Student: The target is an ATP-binding cassette domain-containing protein from Alphaproteobacteria, possibly just one domain of it. Where does the nanobody sit?

Target sequence: MSTQQGFAGIGQSDRTAPTPLLPVSLENVCFGVNGADLLHDVSLTIGPGNRTVIMGPNGAGKSLLLRLMQGLISPTRGKLTWRRDWNSRQGTQGGTPGSATGGMPSGAPPVSIVLQRPVLLRRSVAANLTHALRVLRVPRAERAARLEELLTLGNLQDRRDQPARSLSGGEQQRLATVRALAASPEMLLLDEPTASLDPQATHAIEGLIQSSHERGTKIVMVTHDMGQAKRIADEVVFVSQGRIAEFTPAETFFTQPQSEEARAYLSGQLVI

Starting nanobody: EVQLVESGGGLVQAGGSLRLSCVASGIDLSYVGNAWYRQPPGNERDWVATIINKSTYYADSVKGRFTVSRDNAKNTLYLQMNSLEPEDTATYYCWDQSFAIWGQGTLVTVSS

Predicted structure:
């Protein structure tokens, strides 16, 4: 069996496919506000394939890690490096002089996010999805079919003309998740996507995450729900006081946690 | 179609102020998060400020001097820049997280 490193045979997809997005590496990353570090000397490598769950107490830095990977903020010290630089002209650092477009990225974004509280347009369910398809430059002739696929994926067909903000919280979160998946992202970031949802709605979101993962999407999810983490995670990053306390396979984390902070957290003790 | 267009740059004396605008068309800026970046001449693009919903974040180099805001009714992102220094000279770009698109940039030159 030839290895993936041995791309000697050029297939159609290999010649036209972009460099894989992952891994993404953080090297001694700090992030601070008002001269005070909120992330301290974080080193972490997130690879393809495994579903990564980020856990830890509130305020430990979990959402900041997601925002760094989204490109919404940048390290104040250290560096964050993608295998394929998708988010800035900085990834072309020795190459491109200024262009007429000012460094606009090409193609659909490879990283999408689902927030704890969905941000929905004040329009119908269908309009929220159609808006995403327009921005992604889906050809007009294909939009109706793609809309039906997305509505079906979210089990929202019967809600298509309903105002999005009148949906239940679970339905709103399904809509937001499906919208994030419209780009077929290589990586899906989820920031406590089910924190406010009942068990049935939680399972629906987990189903979307699971099917996306089966289609090759890298999952990185922040949650404090132990049951959800056990159901989803292949590996756990435990964050405490702005530091990575532990990064281990999920079975190890839940049965034989290696850090004092993780042990205290799993026993229900206060973790700072 | 889908565009972010920056404006409001220009030549200003050190200590002065400018307000940059970024008008979006084809997308709604109220969607997720938006940022300002800048590229000083001959250097890499640096992060400046970010707004996510109502929360704002700033690079240490601009904190206290720059303010990012967003007017959803006008679909416009703003950067108010006060107490400008020559080191703030750069082309300023706005960025939308939802679809990872950049504007064309607006040049700010701060003379000493």
């Amino acid at each position: 069996m030839s290895t993936q490193q041995g791309f000697a045979g050029i297939g159609q997809s290999d010649r036209t496919a972009p460099t894989p997005l992952l891994p993404v590496s953080l090297e001694n990353v700090c992030f601070g506000v008002n001269g005070a570090d909120l992330l301290h000397d974080v080193s972490l490598t997130i690879g393809p394939g495994n579903r990564t769950v980020i856990m830890g107490p509130n305020g430990a830095g979990k959402s900041l890690l997601l925002r760094l990977m989204q490109g919404l903020i940048s390290p104040t010290r250290g560096k964050l490096t993608w295998r394929r630089d998708w988010n800035s002209r900085q990834g072309t650092q020795g190459g491109t002089p200024g262009s007429a477009t000012g460094g606009m990225p090409s193609g659909a974004p490879p990283v999408s996010i689902v927030l704890q509280r969905p941000v929905l347009l004040r329009r119908s369910v269908a309009a929220n999805l159609t808006h995403a398809l327009r921005v992604l430059r889906v050809p007009r002739a294909e939009r109706a079919a793609r809309l039906e696929e997305l509505l079906t994926l979210g089990n929202l067909q019967d809600r298509r003309d309903q105002p999005a903000r009148s949906l239940s919280g679970g339905e709103q979160q399904r809509l937001a998740t499906v919208r994030a998946l419209a780009a077929s992202p290589e990586m899906l970031l989820l920031d406590e996507p089910t924190a406010s949802l009942d068990p049935q709605a939680t399972h629906a979101i987990e189903g979307l995450i699971q099917s996306s993962h089966e289609r090759g999407t890298k999952i990185v999810m922040v949650t404090h729900d132990m049951g959800q983490a056990k159901r989803i995670a292949d590996e756990v990053v435990f964050v405490s006081q702005g530091r990575i306390a532990e990064f281990t396979p999920a079975e190890t984390f839940f049965t034989q946690p290696q850090s004092e902070e993780a042990r205290a957290y799993l026993s229900g003790q206060l973790v700072i | 179609e889908v565009q972010l267009v920056e404006s409001g740059g220009g030549l200003v004396q050190a200590g002065g102020s400018l307000r940059l605008s970024c008008v979006a068309s084809g997308i709604d800026l109220s969607y997720v998060g938006n940022a300002w970046y800048r590229q000083p001449p001959g250097n890499e693009r640096d992060w400046v400020a970010t707004i996510i919903n109502k929360s704002t974040y700033y690079a240490d180099s601009v904190k206290g001097r720059f303010t990012v805001s967003r007017d959803n009714a006008k679909n416009t992102l703003y950067l108010q820049m006060n107490s400008l220094e020559p080191e703030d000279t750069a082309t300023y770009y706005c960025w939308d997280q939802s679809f990872a698109i950049w504007g064309q940039g607006t040049l700010v030159t701060v003379s000493s």

Tutor: It covers the target loop from Gly71 to Ser74 and reaches toward the target's Leu121 and Arg179. Structures are computed and each edit's effect is inferred from a model's assessment of the interface, with nothing measured. Each design is compared with the best so far, the template.

Student: What happens with arginine in place of Gly33 and histidine in place of Tyr57? Gly33 grazes target Leu72, while Tyr57 lies against target Phe31 and Ile73 and hydrogen-bonds to Arg67.

Tutor: Predicted affinity falls sharply, and no reliable pose emerges. Arginine may be too bulky for the glycine's space, or histidine may not replace the tyrosine's contacts. The template stays.

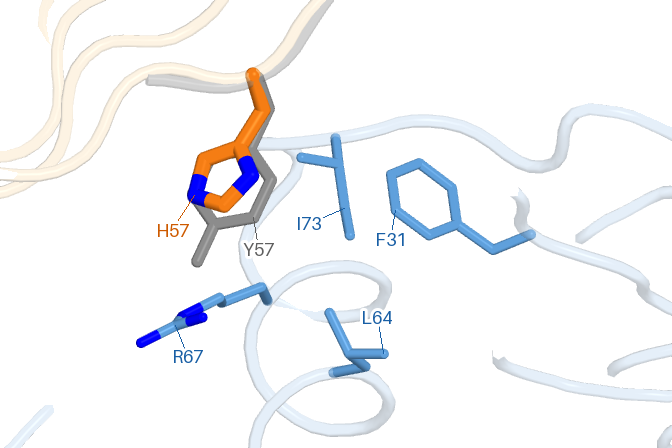
Histidine in place of Tyr57, overlaid on the template's pose near target Phe31, Arg67 and Ile73, with the old side chain gray, the new one orange and target residues blue. The close-ups each come from a single predicted structure, whose polar contacts are dashed; the description keeps to bonds found in a majority of the models.

Student: And leucine in place of Asn34, with alanine in place of Ser98? The old residues only brush target Leu72 and Pro109, respectively.

Tutor: This design ranks far higher and becomes the template. The pose shifts: Ala98 meets target Val119, Trp95 gains target Gln70, and Gln97 gains target Leu115, though Tyr57 loses its hydrogen bond. Leu34 still only brushes Leu72. The less polar pair may help the binder's CDR3 loop settle against the target, but neither edit can be credited alone.

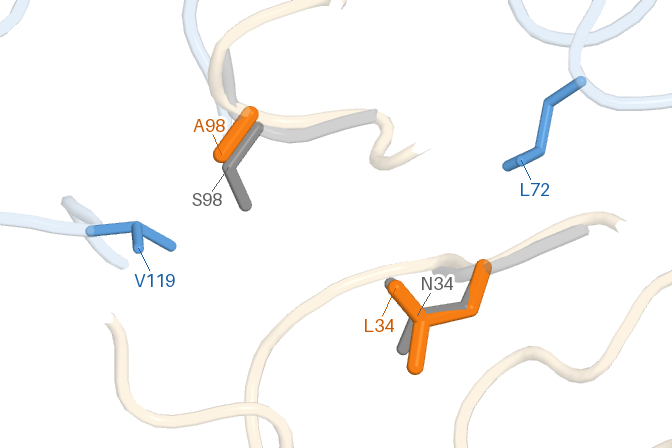
Alanine in place of Ser98 and leucine in place of Asn34, near target Leu72 and Val119, with the old binder overlaid on the new pose.

Student: What about phenylalanine in place of Gly33 and aspartate in place of Gln97? Gly33 skims target Leu72. Gln97 hydrogen-bonds to target Gln70 and rests against it, Leu72 and Leu115.

Tutor: It ranks far lower, with no dependable placement. A ring may crowd position 33, and the shorter, charged aspartate may fail to reach glutamine's partners.

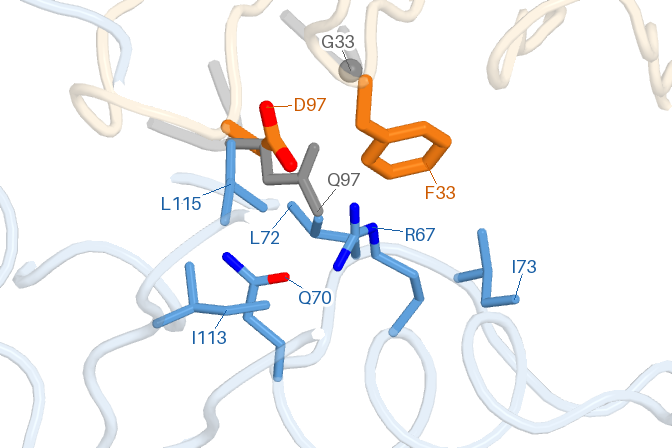
Aspartate in place of Gln97 and phenylalanine in place of Gly33, near target Gln70, Leu72 and Leu115.

Student: Suppose we have valine in place of Ile27 and serine in place of Phe99. Ile27 touches target Val119, and Phe99 touches target Leu121, His131 and Arg179.

Tutor: Predicted affinity decreases greatly, and the pose is uncertain. I suspect the serine, since a small polar group cannot cover the surface an aromatic ring does, though both edits come together here.

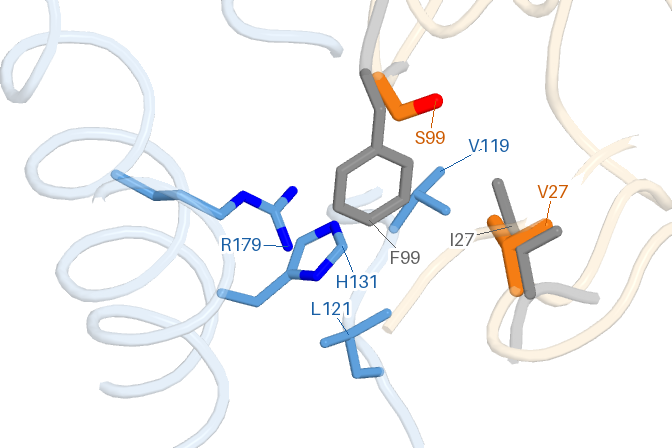
Serine in place of Phe99 and valine in place of Ile27, on the template's pose near target Val119, Leu121, His131 and Arg179.

Student: How does glutamine in place of Ala100 fare? That alanine has no consistent target contact.

Tutor: Predicted affinity rises substantially, making this the template. Gln100 lies against target Pro109 and hydrogen-bonds to the backbone of target Val111. Its longer side chain probably bridges a gap alanine cannot, outweighing Gln97's lost packing against target Gln70.

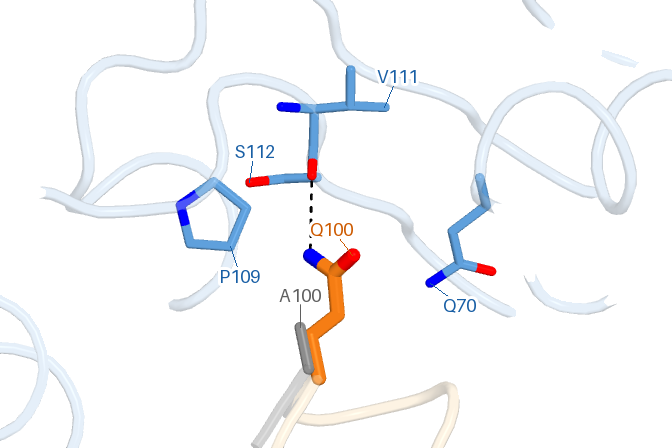
Glutamine in place of Ala100, with target Gln70, Pro109, Val111 and Ser112.

Student: What of valine in place of Ile27 with leucine in place of Val32? Ile27 now has no stable partner, and Val32 touches target Val119.

Tutor: The ranking is about the same, so the template stays. Leu32 keeps that contact, Val27 grazes target Val119, Leu120 and Arg122, and binder Glu44 meets target Gly91. These modest hydrophobic swaps seem tolerated, which strengthens the earlier suspicion of Ser99.

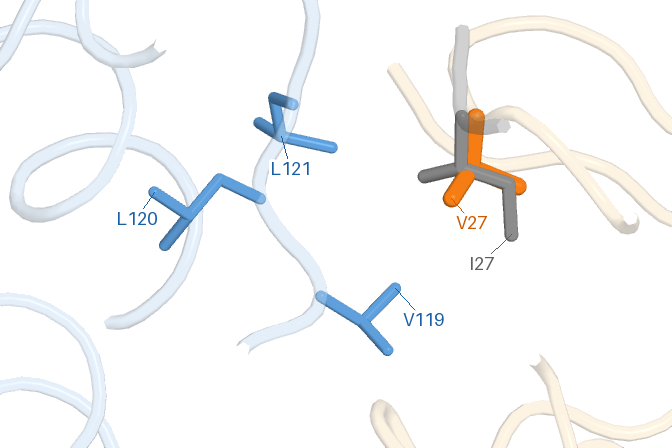
Valine in place of Ile27, with target Val119, Leu120 and Leu121.

Student: And phenylalanine in place of Tyr31, with leucine in place of Ile101? Tyr31 leans on target Arg117, while Ile101 hardly reaches target His131.

Tutor: Predicted affinity is essentially unchanged, and neither edit is kept. Phe31 still leans on Arg117, suggesting the hydroxyl is dispensable. Leu101 brushes target Val135, and Ile27 picks up target Leu121.

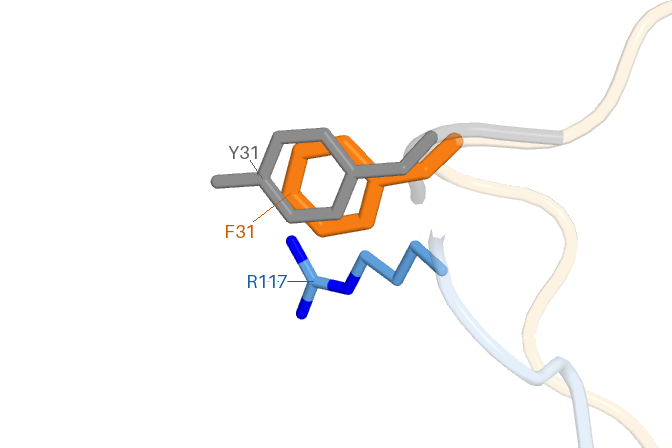
Phenylalanine in place of Tyr31, beside target Arg117.

Student: What follows from glycine in place of Asp28 and asparagine in place of Tyr31? Asp28 lightly touches target Arg122, and Tyr31 has its contact with target Arg117.

Tutor: The design ranks lower. Gly28 still grazes Arg122, but Asn31 only skims Arg117. Giving up the ring's packing without gaining another interaction may be the cost, although glycine also removes a charge and could loosen the CDR1 loop.

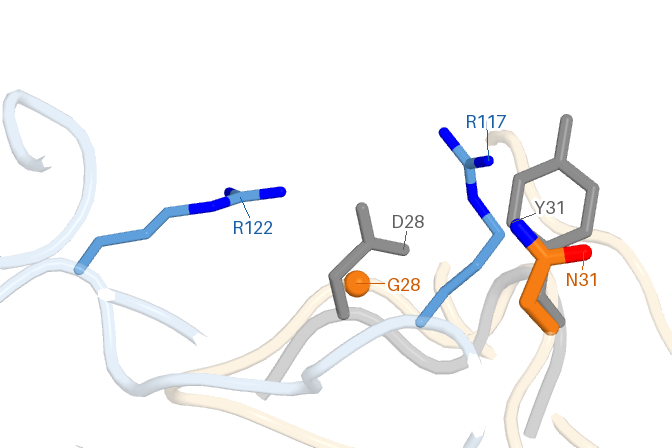
Asparagine in place of Tyr31 and glycine in place of Asp28, with target Arg117 and Arg122.

Student: Consider tyrosine in place of Gly33 and valine in place of Tyr57. Gly33 just reaches target Leu72, and Tyr57 now covers target Phe31 and Val33.

Tutor: Predicted affinity falls steeply, leaving no trustworthy pose. Valine may cover that hydrophobic patch poorly. Arginine, phenylalanine and tyrosine at position 33 all accompany large losses, suggesting limited room, but each comes with another edit.

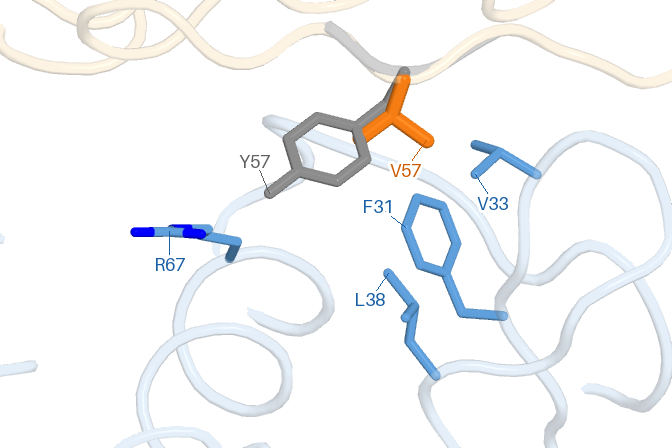
Valine in place of Tyr57, on the template's pose near target Phe31, Val33, Leu38 and Arg67.

Student: What about histidine in place of Trp95 and phenylalanine in place of Gln100? Trp95 sits against target Gln70 and Leu72, while Gln100 engages target Pro109 and the Val111 backbone.

Tutor: This ranks much lower, and its placement is unresolved. Phenylalanine's side chain cannot make glutamine's hydrogen bond, and histidine offers less surface than tryptophan. Either could matter.

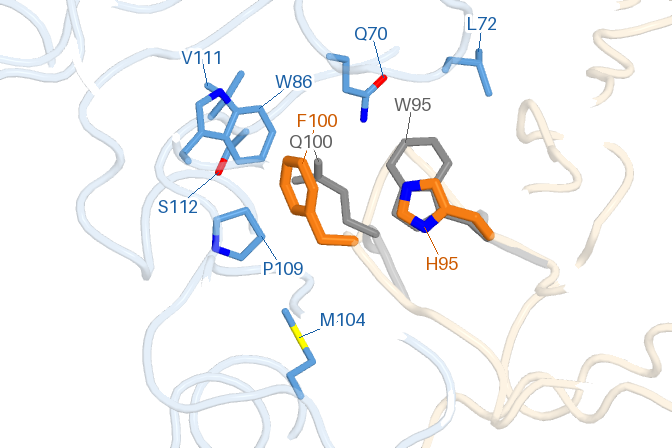
Phenylalanine in place of Gln100 and histidine in place of Trp95, on the template's pose near target Gln70, Leu72, Pro109 and Val111.

Student: And glutamine in place of Ile27, with leucine in place of Gln97? Ile27 lacks a regular partner. Gln97 hydrogen-bonds to target Gln70 and touches target Leu72 and Leu115.

Tutor: There is a large decrease in predicted affinity, with no convincing pose. Leucine lacks an amide, so the loss may reflect a missing side-chain hydrogen bond. Together with the aspartate design, this suggests position 97 needs both reach and a neutral polar tip, though neither design isolates it.

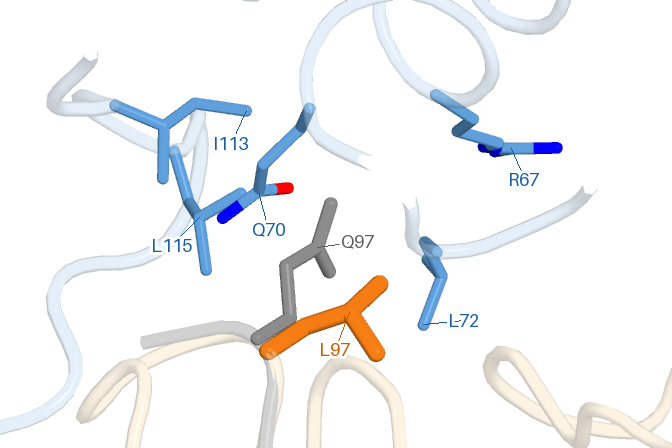
Leucine in place of Gln97, on the template's pose near target Gln70, Leu72 and Leu115.

Student: How about asparagine in place of both Ile52 and Phe99? Ile52 contacts target Arg67 and Leu72. Phe99 nestles among target Val119, Leu120, Leu121, His131 and Arg179.

Tutor: The design ranks far lower and cannot be placed reliably. Both edits trade hydrophobic surface for a small amide. As with serine, losing the ring at 99 is a plausible cause, but Asn52 may contribute.

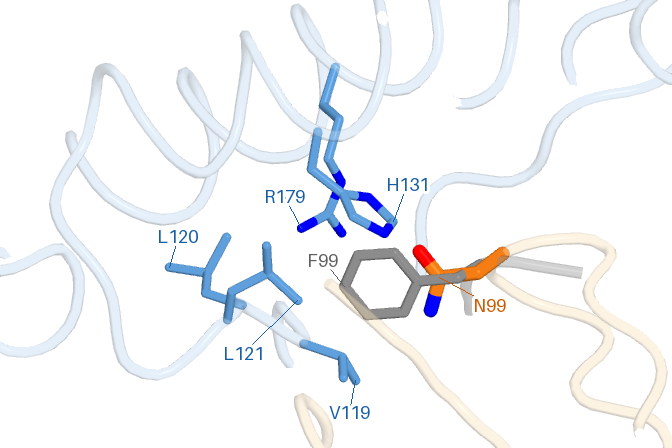
Asparagine in place of Phe99, on the template's pose near target Val119, Leu120, Leu121, His131 and Arg179.

Student: What happens with aspartate in place of Tyr31 and leucine in place of Ile52? Tyr31 rests on target Arg117, and Ile52 on target Arg67 and Leu72.

Tutor: Predicted affinity increases, and both edits enter the template. Asp31 touches target Val119 and forms a salt bridge with target Arg165, while binder Asp28 gains one with target Arg122. Leu52 keeps the Arg67 contact. Pairing acids with arginines may repay the lost ring as neutral asparagine cannot, though leucine's share is unknown.

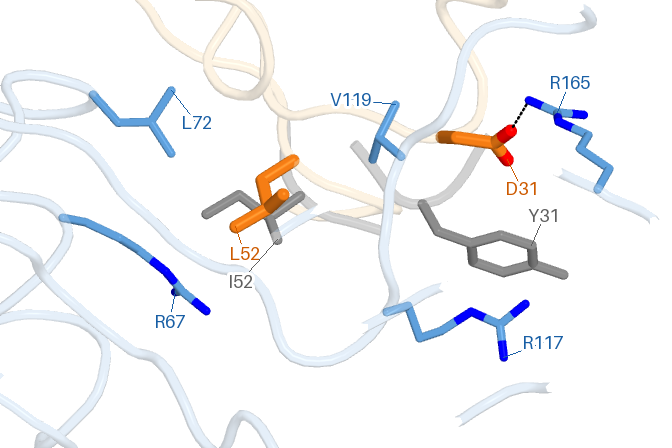
Leucine in place of Ile52 and aspartate in place of Tyr31, with target Arg67, Leu72, Arg117, Val119 and Arg165.

Student: And asparagine in place of Thr50? The threonine hydrogen-bonds to the backbone of target Leu72 and fits against Leu72 and Ile73.

Tutor: Predicted affinity falls a long way. Asn50 still touches Leu72 but loses the hydrogen bond and Ile73. The pose shifts, bringing binder Tyr37, Gly42 and Glu44 to target Gly107, Arg89 and Asn87, respectively. Those contacts apparently cannot replace a well-placed hydroxyl and methyl group.

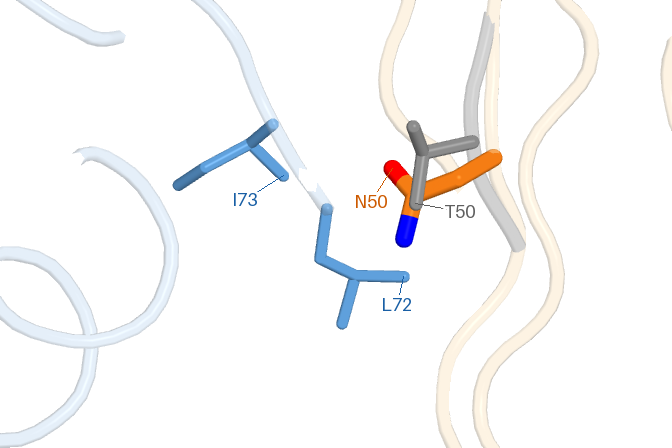
Asparagine in place of Thr50, with target Leu72 and Ile73.

Student: What about lysine in place of Thr50, starting from those same contacts with target Leu72 and Ile73?

Tutor: It ranks far lower, without a credible pose. A long, charged side chain probably fits poorly so close to the target backbone. Both edits at 50 stand alone, so the evidence for threonine is unusually direct.

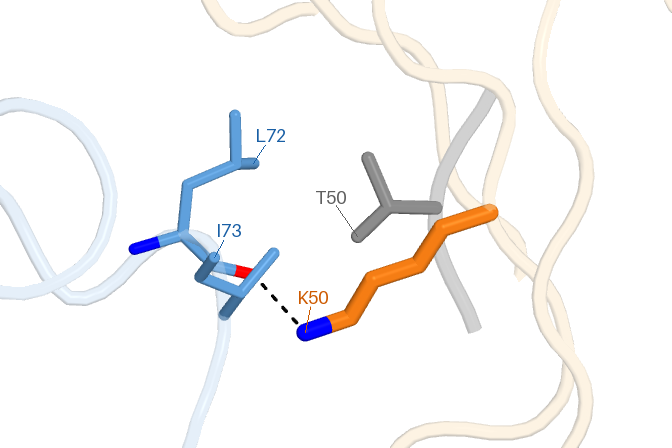
Lysine in place of Thr50, with target Leu72 and Ile73.

Student: Which design is best overall?

Tutor: The one carrying Asp31, Leu34, Leu52, Ala98 and Gln100. It ranks far higher than the start, and its interface is confidently predicted.

Its sequence: EVQLVESGGGLVQAGGSLRLSCVASGIDLSDVGLAWYRQPPGNERDWVATILNKSTYYADSVKGRFTVSRDNAKNTLYLQMNSLEPEDTATYYCWDQAFQIWGQGTLVTVSS

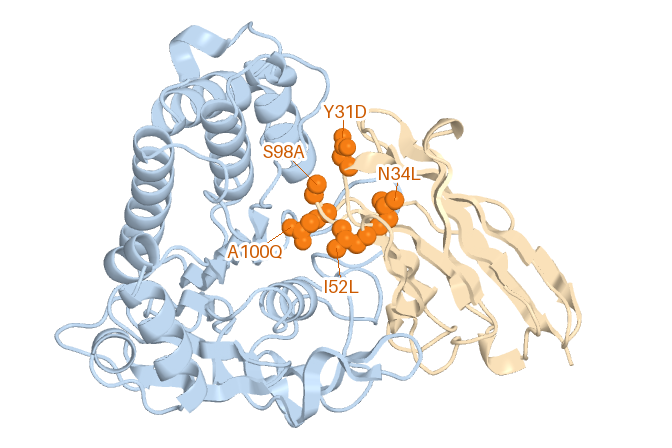
The whole final complex, with the target pale blue, the binder pale orange and side chains that differ from the start as orange spheres.

Student: So what does this target want from a binder?

Tutor: The predictions favor a close fit around the target's Gln70 to Ser74. Binder Tyr37, Trp47 and Thr50 hydrogen-bond to that backbone, Trp95 supplies a broad ring, and Gln97 bonds to Gln70. A glutamine at binder position 100 adds reach to the target's Val111 backbone.

They also favor hydrophobic cover on either side: aromatic Tyr57 over target Phe31, Val33 and Ile73, and small Ala98 with aromatic Phe99 around target Val119 and Leu121. Leucines at 34 and 52 accompany gains, and acids at 28 and 31 suit target Arg122 and Arg165. Positions 27, 32 and 101 tolerate similar hydrophobic residues.

The predictions argue most directly against asparagine or lysine at 50. With the caution due to paired edits, they also disfavor bulk at 33, small polar residues at 99, shrinking the side chains at 57 and 95, and giving up the glutamines at 97 and 100.